A glutamate projects from a β-strand of the target, a bacterial KTSC domain-containing protein, on a face it shares with leucine, valine and isoleucine side chains. The binder directed at this face is a nanobody (VHH) of 125 residues. All structures and binding effects described here are computed, and none is measured.

Target sequence: MIKTLTKVNSSMVYAVGYDPDEELLEVVFTSGKIWGYENVPKEEYKSLINSRSIGSYMKENIIDCYPDFSIS

Starting binder sequence: QVQLVESGGGSVQAGGSLRLSCVASGDIDDIYTIGWFRQAPGKEREGVAALLIHGGFTYYADSVKGRFTVSLDNAKNTVYLQMNSLKPEDTALYYCAAGRVLFRYALRPNVYDYWGQGTQVTVSA

In silico complex, binder last:
């Protein structure tokens, strides 16, 4: 769903959401922290949600790879 | 389907306190964010506060920061809005809303799926 949070199966990530108009990825971590990632292309989001391990994908391809900010 | 029922509204003098409650029932596993909104006569509905159910993170409109606190009682499926140091400009019909919205949009009323009926708060000078 565009512009909504969706639960995912991950020990690290509780839910993700994406706004393609803003290229904004929101990630709710199981710790309770919420982070936003800017300038995330739609294809990167699609790769994330279709990956075998969302936690590993986050560590390898998202964290420290895009301008980010803590929402929480 | 999710049902939301607000309560706790009333009349107080400026400087007083009220606590609003929002009881959620139904398919509550489908909601991630609870928002409090208010609408004064002749004005648009505006976001007051929001809570992310997972982790309990909260966000407030600037006009209520430091005066209002939102909290969650998971055992009772109830979200509270504690309103302290109330001002006449806080007079409004208060609503709780629930949805799966991105938290960036948590104070935008038109992105929420479920709404309560509203409870009136009146603050006299």
């Amino acid at each position: 769903m565009i512009k909504t949070l969706t639960k995912v199966n991950s020990s690290m990530v509780y839910a993700v959401g994406y706004d393609p108009d803003e290229e904004l990825l929101e990630v709710v971590f199981t710790s309770g922290k919420i982070w936003g990632y800017e300038n995330v292309p739609k294809e990167e989001y699609k790769s994330l949600i279709n990956s075998r391990s969302i936690g590993s994908y986050m560590k390898e391809n998202i964290i420290d790879c895009y301008p980010d900010f803590s929402i929480s | 389907q999710v049902q939301l029922v607000e309560s706790g509204g009333g009349s107080v003098q400026a400087g007083g306190s009220l606590r609003l409650s929002c009881v959620a029932s139904g398919d509550i596993d489908d909601i991630y964010t609870i928002g409090w909104f208010r609408q004064a006569p002749g004005k648009e509905r505006e976001g007051v506060a929001a809570l992310l159910i997972h982790g309990g993170f909260t966000y407030y409109a600037d006009s209520v920061k430091g005066r209002f606190t939102v909290s969650l009682d998971n055992a009772k499926n109830t979200v509270y809005l504690q309103m302290n140091s109330l001002k006449p400009e806080d007079t409004a019909l208060y609503y709780c809303a629930a949805g799966r919205v991105l938290f960036r949009y948590a104070l935008r009323p038109n992105v929420y799926d479920y709404w309560g009926q509203g409870t009136q708060v009146t603050v006299s000078a």

Numbering runs sequentially along each chain and follows no antibody scheme. The glutamate is target E26, which accepts hydrogen bonds from the backbone of binder F103 and R104 in CDR3. The same loop reaches target K3, T4, L5 and D19. CDR2 covers target Y14, V28, T30 and I34 and the C-terminal I71 and S72, while CDR1 lies against target L5, T6 and K7. Each trial edits the parent sequence, meaning the best binder up to that point.

## Trial 1: L52I/F57K

Computed for L52I/F57K: essentially unaltered binding to the target. In CDR2 of the parent, L52 rests on target V28 and I34, and F57 on target I34, I71 and S72. The new I52 only grazes target I34 and I71, and K57 only grazes I71. Fresh contacts elsewhere, including binder Y32 with target Y14 and binder F103 with target L5, may offset the looser packing. Neither edit is kept.

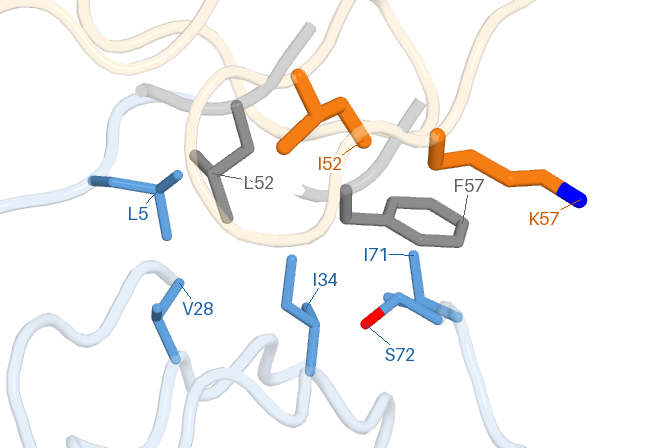
L52I/F57K near target L5, V28, I34, I71 and S72, with old side chains gray, new ones orange and target residues blue, as in all the close-ups. Each close-up shows one of several predicted models, with close polar atoms joined by dashes; the description keeps to bonds found in a majority of the models.

## Trial 2: H54F

In the presence of H54F, predicted binding appears unaffected. Binder H54, in CDR2, lies against target Y14 and T30 and hydrogen-bonds to the backbone of target F29 and T30. Phenylalanine cannot form those bonds, but it keeps the packing and extends it to target V28. Polar contact seems to be traded evenly for nonpolar contact, and the parent sequence stands.

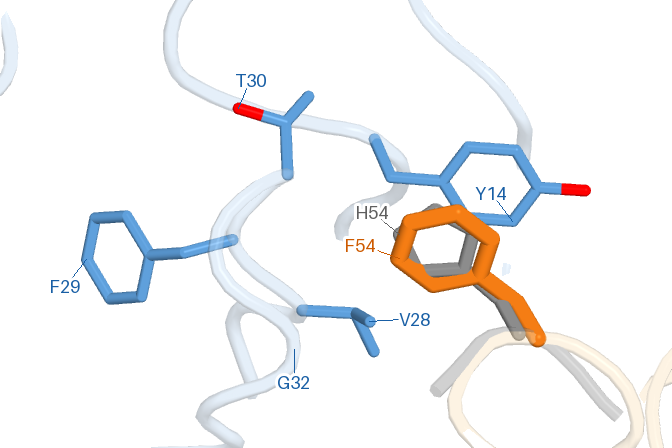
H54F beside target Y14, V28, F29, T30 and G32.

## Trial 3: H54S/L102K

H54S/L102K is predicted to render the binder less potent at binding the target than the parent sequence. No reliable pose emerges, so only the old contacts can guide an explanation. Serine removes the ring that lies on target Y14 and T30. Lysine puts a charge where binder L102, in CDR3, nestles among target K3, T4, L5, G17 and E26. Either change could be responsible, and both are dropped.

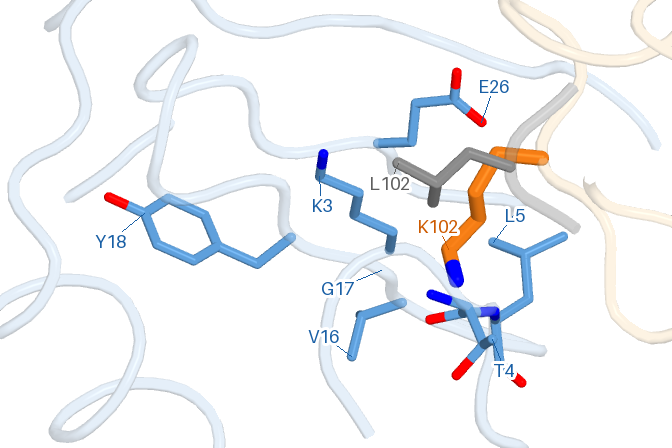
L102K laid onto the earlier design's pose, among target K3, T4, L5, G17 and E26.

## Trial 4: Y105F

The Y105F form of the binder is expected to grip the target less tightly. Binder Y105, in CDR3, both leans on target D19 and hydrogen-bonds to it. The edit removes only the hydroxyl, yet the variant cannot be placed on the target with confidence. This suggests that the aspartate needs a hydrogen-bond donor and is poorly served by a bare ring. Y105 stays.

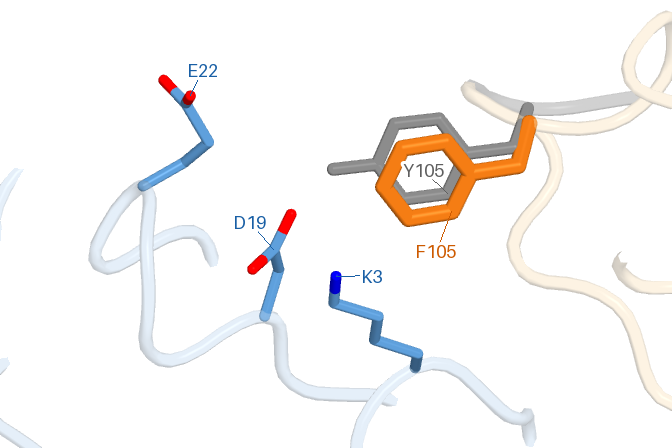
Y105F near target K3, D19 and E22.

## Trial 5: F103Y

F103Y vs. the parent sequence: weaker predicted binding. Binder F103 sets its ring against target I34 while its backbone bonds to target E26. The variant's pose is uncertain, but an added hydroxyl may be too bulky or too polar for this hydrophobic spot. The edit is discarded.

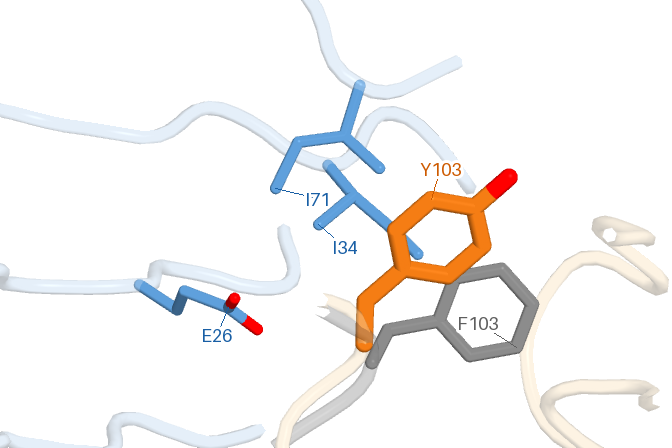
F103Y near target E26, I34 and I71.

## Trial 6: Y32T/F57L

Computed for Y32T/F57L: much tighter binding to the target. In CDR1, Y32 covers target L5, T6 and K7 and hydrogen-bonds to the K7 backbone, whereas the smaller T32 keeps only the packing on L5 and K7. In CDR2, L57 retains target I71 and S72 but gives up I34.

Both edited positions thus touch less than before, and the new contacts arise elsewhere. The backbone of binder D29 bonds to target K7, binder L102 reaches target D19, and binder R104 forms a salt bridge with target E22. Shedding the large rings may let the loops settle better, although the gain cannot be assigned to either edit alone. Both enter the parent sequence.

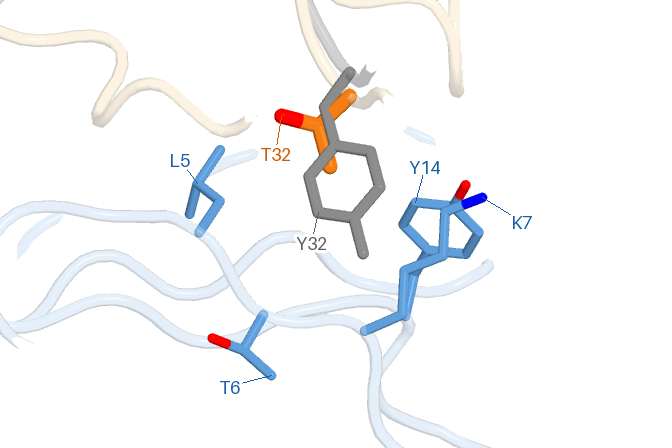
Y32T beside target L5, T6, K7 and Y14.

## Trial 7: I31S

In the presence of I31S, modelled binding appears diminished. Binder I31, in CDR1, merely brushes target K7, while S31 packs against target K7 and Y14 and makes a backbone hydrogen bond with Y14. Around it, binder D29 exchanges its backbone bond to K7 for a salt bridge, and binder T32 loses target L5 and K7. The contacts alone do not explain the decline, though a small, unbranched side chain may support the loop less well. I31 is retained.

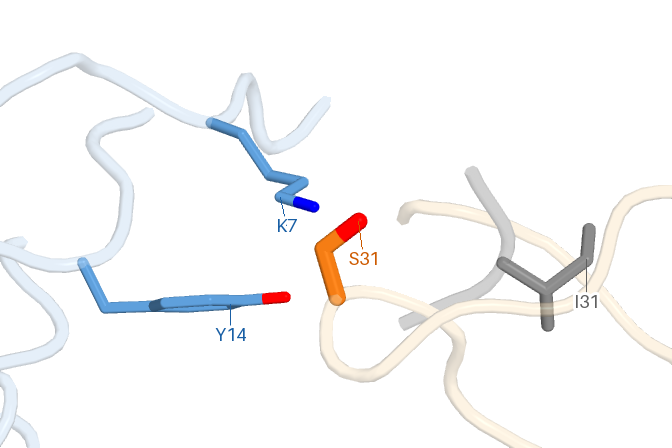
I31S near target K7 and Y14, with the old binder laid onto the new pose.

## Trial 8: D30F

D30F is predicted to leave the binder about as potent at binding the target as the parent sequence. Aspartate and phenylalanine alike make only glancing contact with target K7. This CDR1 side chain probably sits too near the rim for its charge or size to matter much. The edit is not adopted.

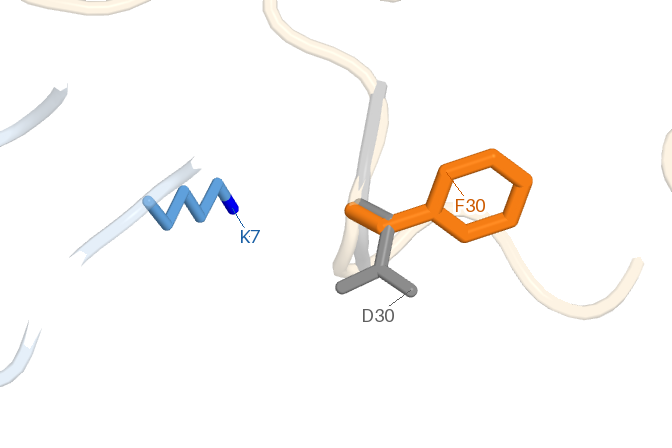
D30F near target K7.

## Trial 9: L57N

The L57N form of the binder is modelled as gripping the target more tightly. L57 offers only packing, on target I71 and S72. N57 packs against target I34 and S72 and hydrogen-bonds to S72 and to the backbone of target G32. An amide of about the size of leucine seems to satisfy polar groups at the edge of the hydrophobic patch. The gain comes even though binder H54 loses its bond to target F29 and binder R108 approaches the like-charged target K3. N57 is carried forward.

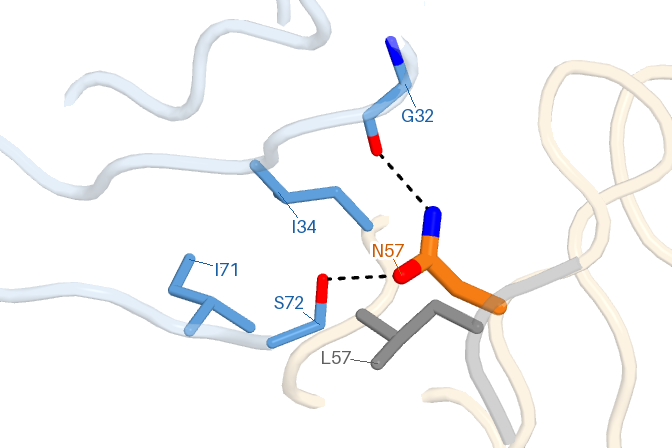
L57N among target G32, I34, I71 and S72.

## Trial 10: H54M

H54M vs. the parent sequence: equivalent predicted binding. Methionine keeps the contact with target Y14 but loses the packing and backbone hydrogen bond that histidine makes with target T30. Binder R104 meanwhile picks up target F69. The histidine's hydrogen bond appears dispensable when a sizeable side chain still covers Y14. The parent sequence is unchanged.

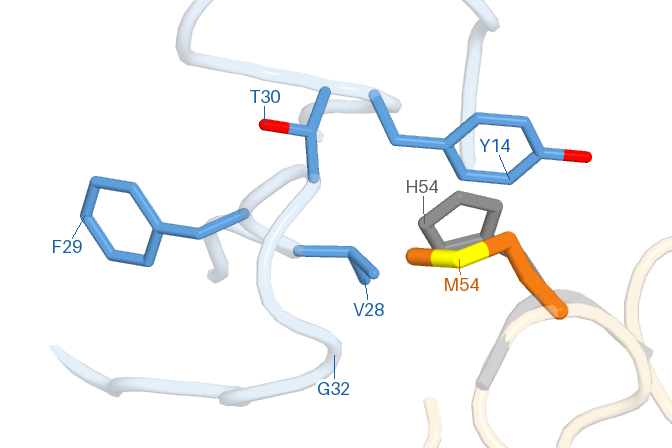
H54M beside target Y14, V28, F29, T30 and G32.

## Trial 11: F103L

Computed for F103L: virtually unaltered binding to the target. Like F103 in this parent, L103 packs against target I34 and I71 and bonds through its backbone to target E26, and it also reaches target L5. Taken with F103Y, this suggests that the position needs a nonpolar side chain, which need not be aromatic. With no clear gain, F103 remains.

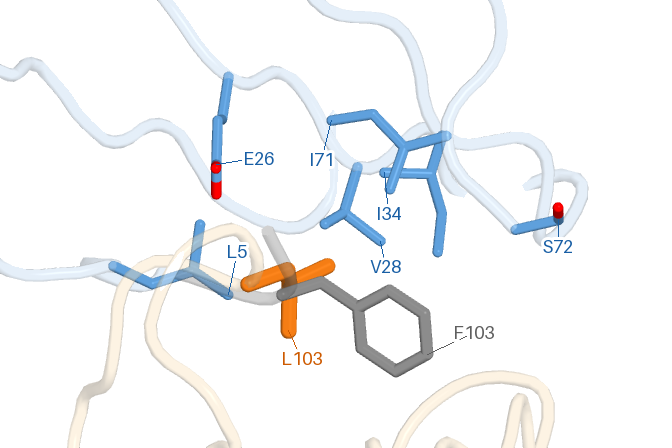
F103L among target L5, E26, V28, I34, I71 and S72.

## Trial 12: L102P

In the presence of L102P, predicted binding appears greatly diminished, and no dependable pose is found. Binder L102 fills the space among target K3, L5, G17 and E26. Proline is shorter and constrains the backbone, so it may both vacate that space and distort the neighboring residues that bond to target E26. The edit is rejected.

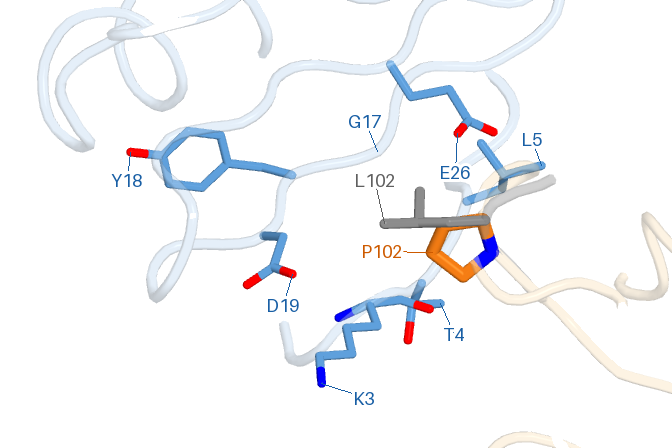
L102P laid onto the earlier design's pose, among target K3, L5, G17, D19 and E26.

## Trial 13: H54F

H54F is expected to render the binder more potent at binding the target than the parent sequence. F54 packs on target Y14 and T30, as histidine does, without the bond to the T30 backbone. Binder R104 gains target F69, and binder R108 moves away from target K3.

The same edit is neutral in trial 2, but the parent now carries T32 and N57, and its histidine has already lost the bond to target F29. There may therefore be less to give up in exchange for a more hydrophobic ring. The neutral H54M result on this parent hints that ring shape also counts. F54 joins the parent sequence.

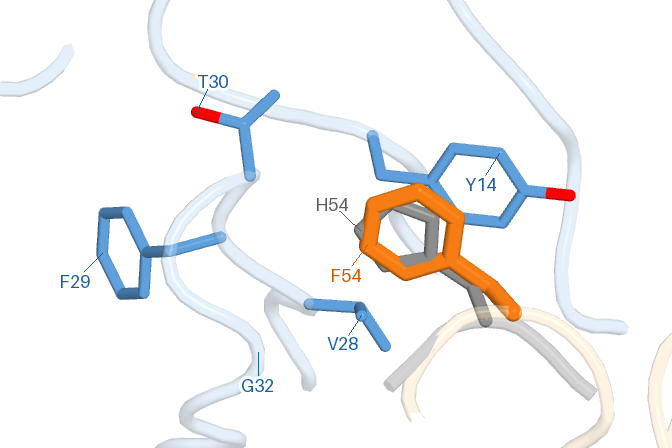
H54F beside target Y14, V28, F29, T30 and G32.

## Trial 14: R100Q

The R100Q form of the binder is predicted to grip the target just as tightly. Binder R100, in CDR3, pairs backbone to backbone with target L5. Q100 preserves that hydrogen bond and adds packing on target T4. A main-chain interaction plausibly survives the swap because it does not depend on the arginine's charge. R100 is left in place.

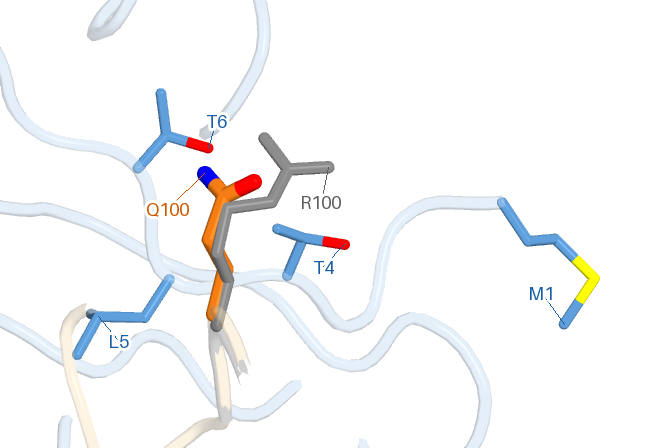
R100Q near target M1, T4, L5 and T6.

## Trial 15: I31T

I31T vs. the parent sequence: stronger predicted binding. Where I31 hardly reaches target K7, T31 packs against target K7 and Y14. Binder D30 also meets Y14 and binder F54 gains target V28, while the bond from binder D29 to target K7 and the contact of binder T32 with target L5 are lost.

Serine reaches the same target residues in trial 7 yet fares worse. Threonine may combine a small size with the β-branching of isoleucine, although the two trials have different parents. T31 is carried forward.

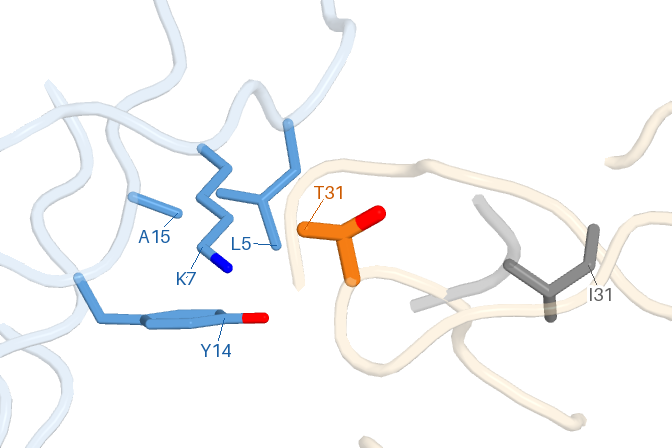
I31T near target L5, K7, Y14 and A15, with the old binder laid onto the new pose.

## Trial 16: L102I

Computed for L102I: weaker binding to the target. I102 keeps the leucine's contacts with target K3, G17 and E26 and adds target Y18, so lost contacts do not account for the result. Branching closer to the backbone may fit the site less well or strain CDR3. L102 stays.

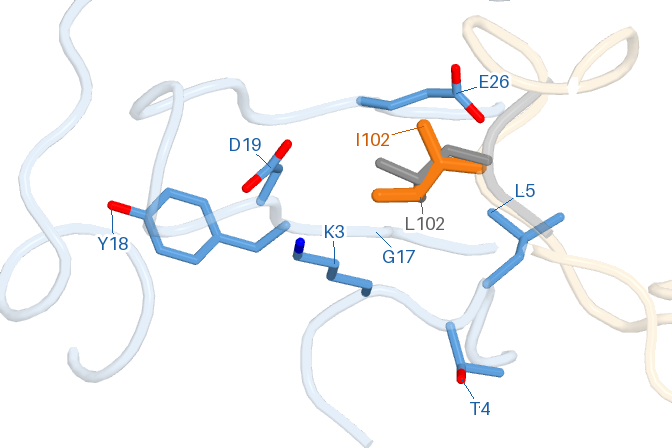
L102I among target K3, L5, G17, Y18 and E26.

## Trial 17: N57V/L102E

In the presence of N57V/L102E, modelled binding appears sharply diminished. The variant has no trustworthy pose. Valine cannot make the side-chain hydrogen bonds that binder N57 forms with target G32 and S72, and glutamate at binder position 102 would bring a negative charge close to target E26 and D19. Both are plausible costs, and this trial cannot separate them. Neither edit is kept.

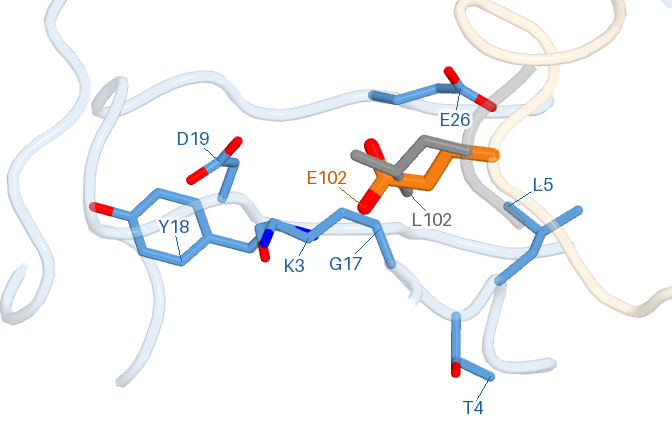
L102E among target K3, L5, G17, D19 and E26.

## Trial 18: L52V

L52V is predicted to render the binder far less potent at binding the target than the parent sequence. L52 rests on target V28, whereas the shorter V52 has no consistent contact with the target. Binder N57 also loses its hydrogen bond to target S72, and binder F103 and R104 lose target S72 and F69, respectively. A new salt bridge from R104 to target E38 evidently does not compensate. The leucine's bulk may help seat CDR2 and CDR3 together, and it is retained.

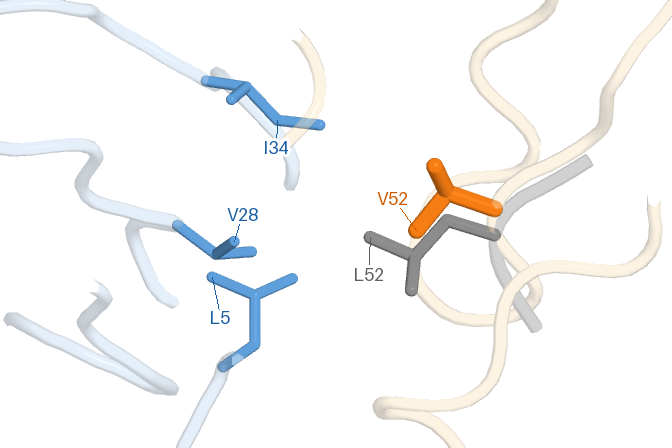
L52V near target L5, V28 and I34.

## The best design and what the target favors

The best design is the one from trial 15, which differs from the start by I31T/Y32T/H54F/F57N. Its predicted binding is far stronger than that of the starting binder, and its interface is modelled with confidence.

Final binder sequence: QVQLVESGGGSVQAGGSLRLSCVASGDIDDTTTIGWFRQAPGKEREGVAALLIFGGNTYYADSVKGRFTVSLDNAKNTVYLQMNSLKPEDTALYYCAAGRVLFRYALRPNVYDYWGQGTQVTVSA

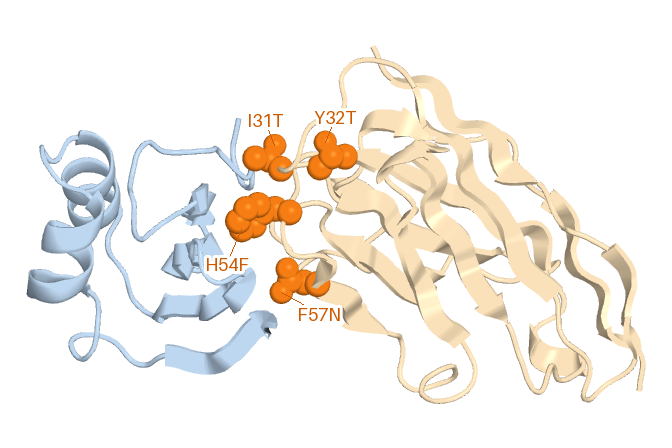
The whole final complex, with the target pale blue, the binder pale orange and the side chains that differ from the start as orange spheres.

The predictions favor a CDR3 that holds the target through its backbone, with binder position 100 paired to target L5 and positions 103 and 104 to target E26. The side chains that suit this loop are leucine at 102 over target G17, a nonpolar phenylalanine or leucine at 103 against target I34 and I71, and tyrosine at 105 to hydrogen-bond with target D19.

In CDR2, they favor leucine at 52 on target V28, phenylalanine at 54 on target Y14, V28 and T30, and asparagine at 57 for target G32 and S72. In CDR1, they favor threonine at 31 against target K7 and Y14, along with threonine at 32, which is tested only together with F57L. Binder positions 30 and 100 tolerate the substitutions tried.

The changes to avoid, by prediction, are shortening binder L52 to valine, placing serine at 31, adding a hydroxyl at 103 and removing the one at 105. Every variant that replaces L102 also fares worse, although the charged replacements are tested only alongside other edits.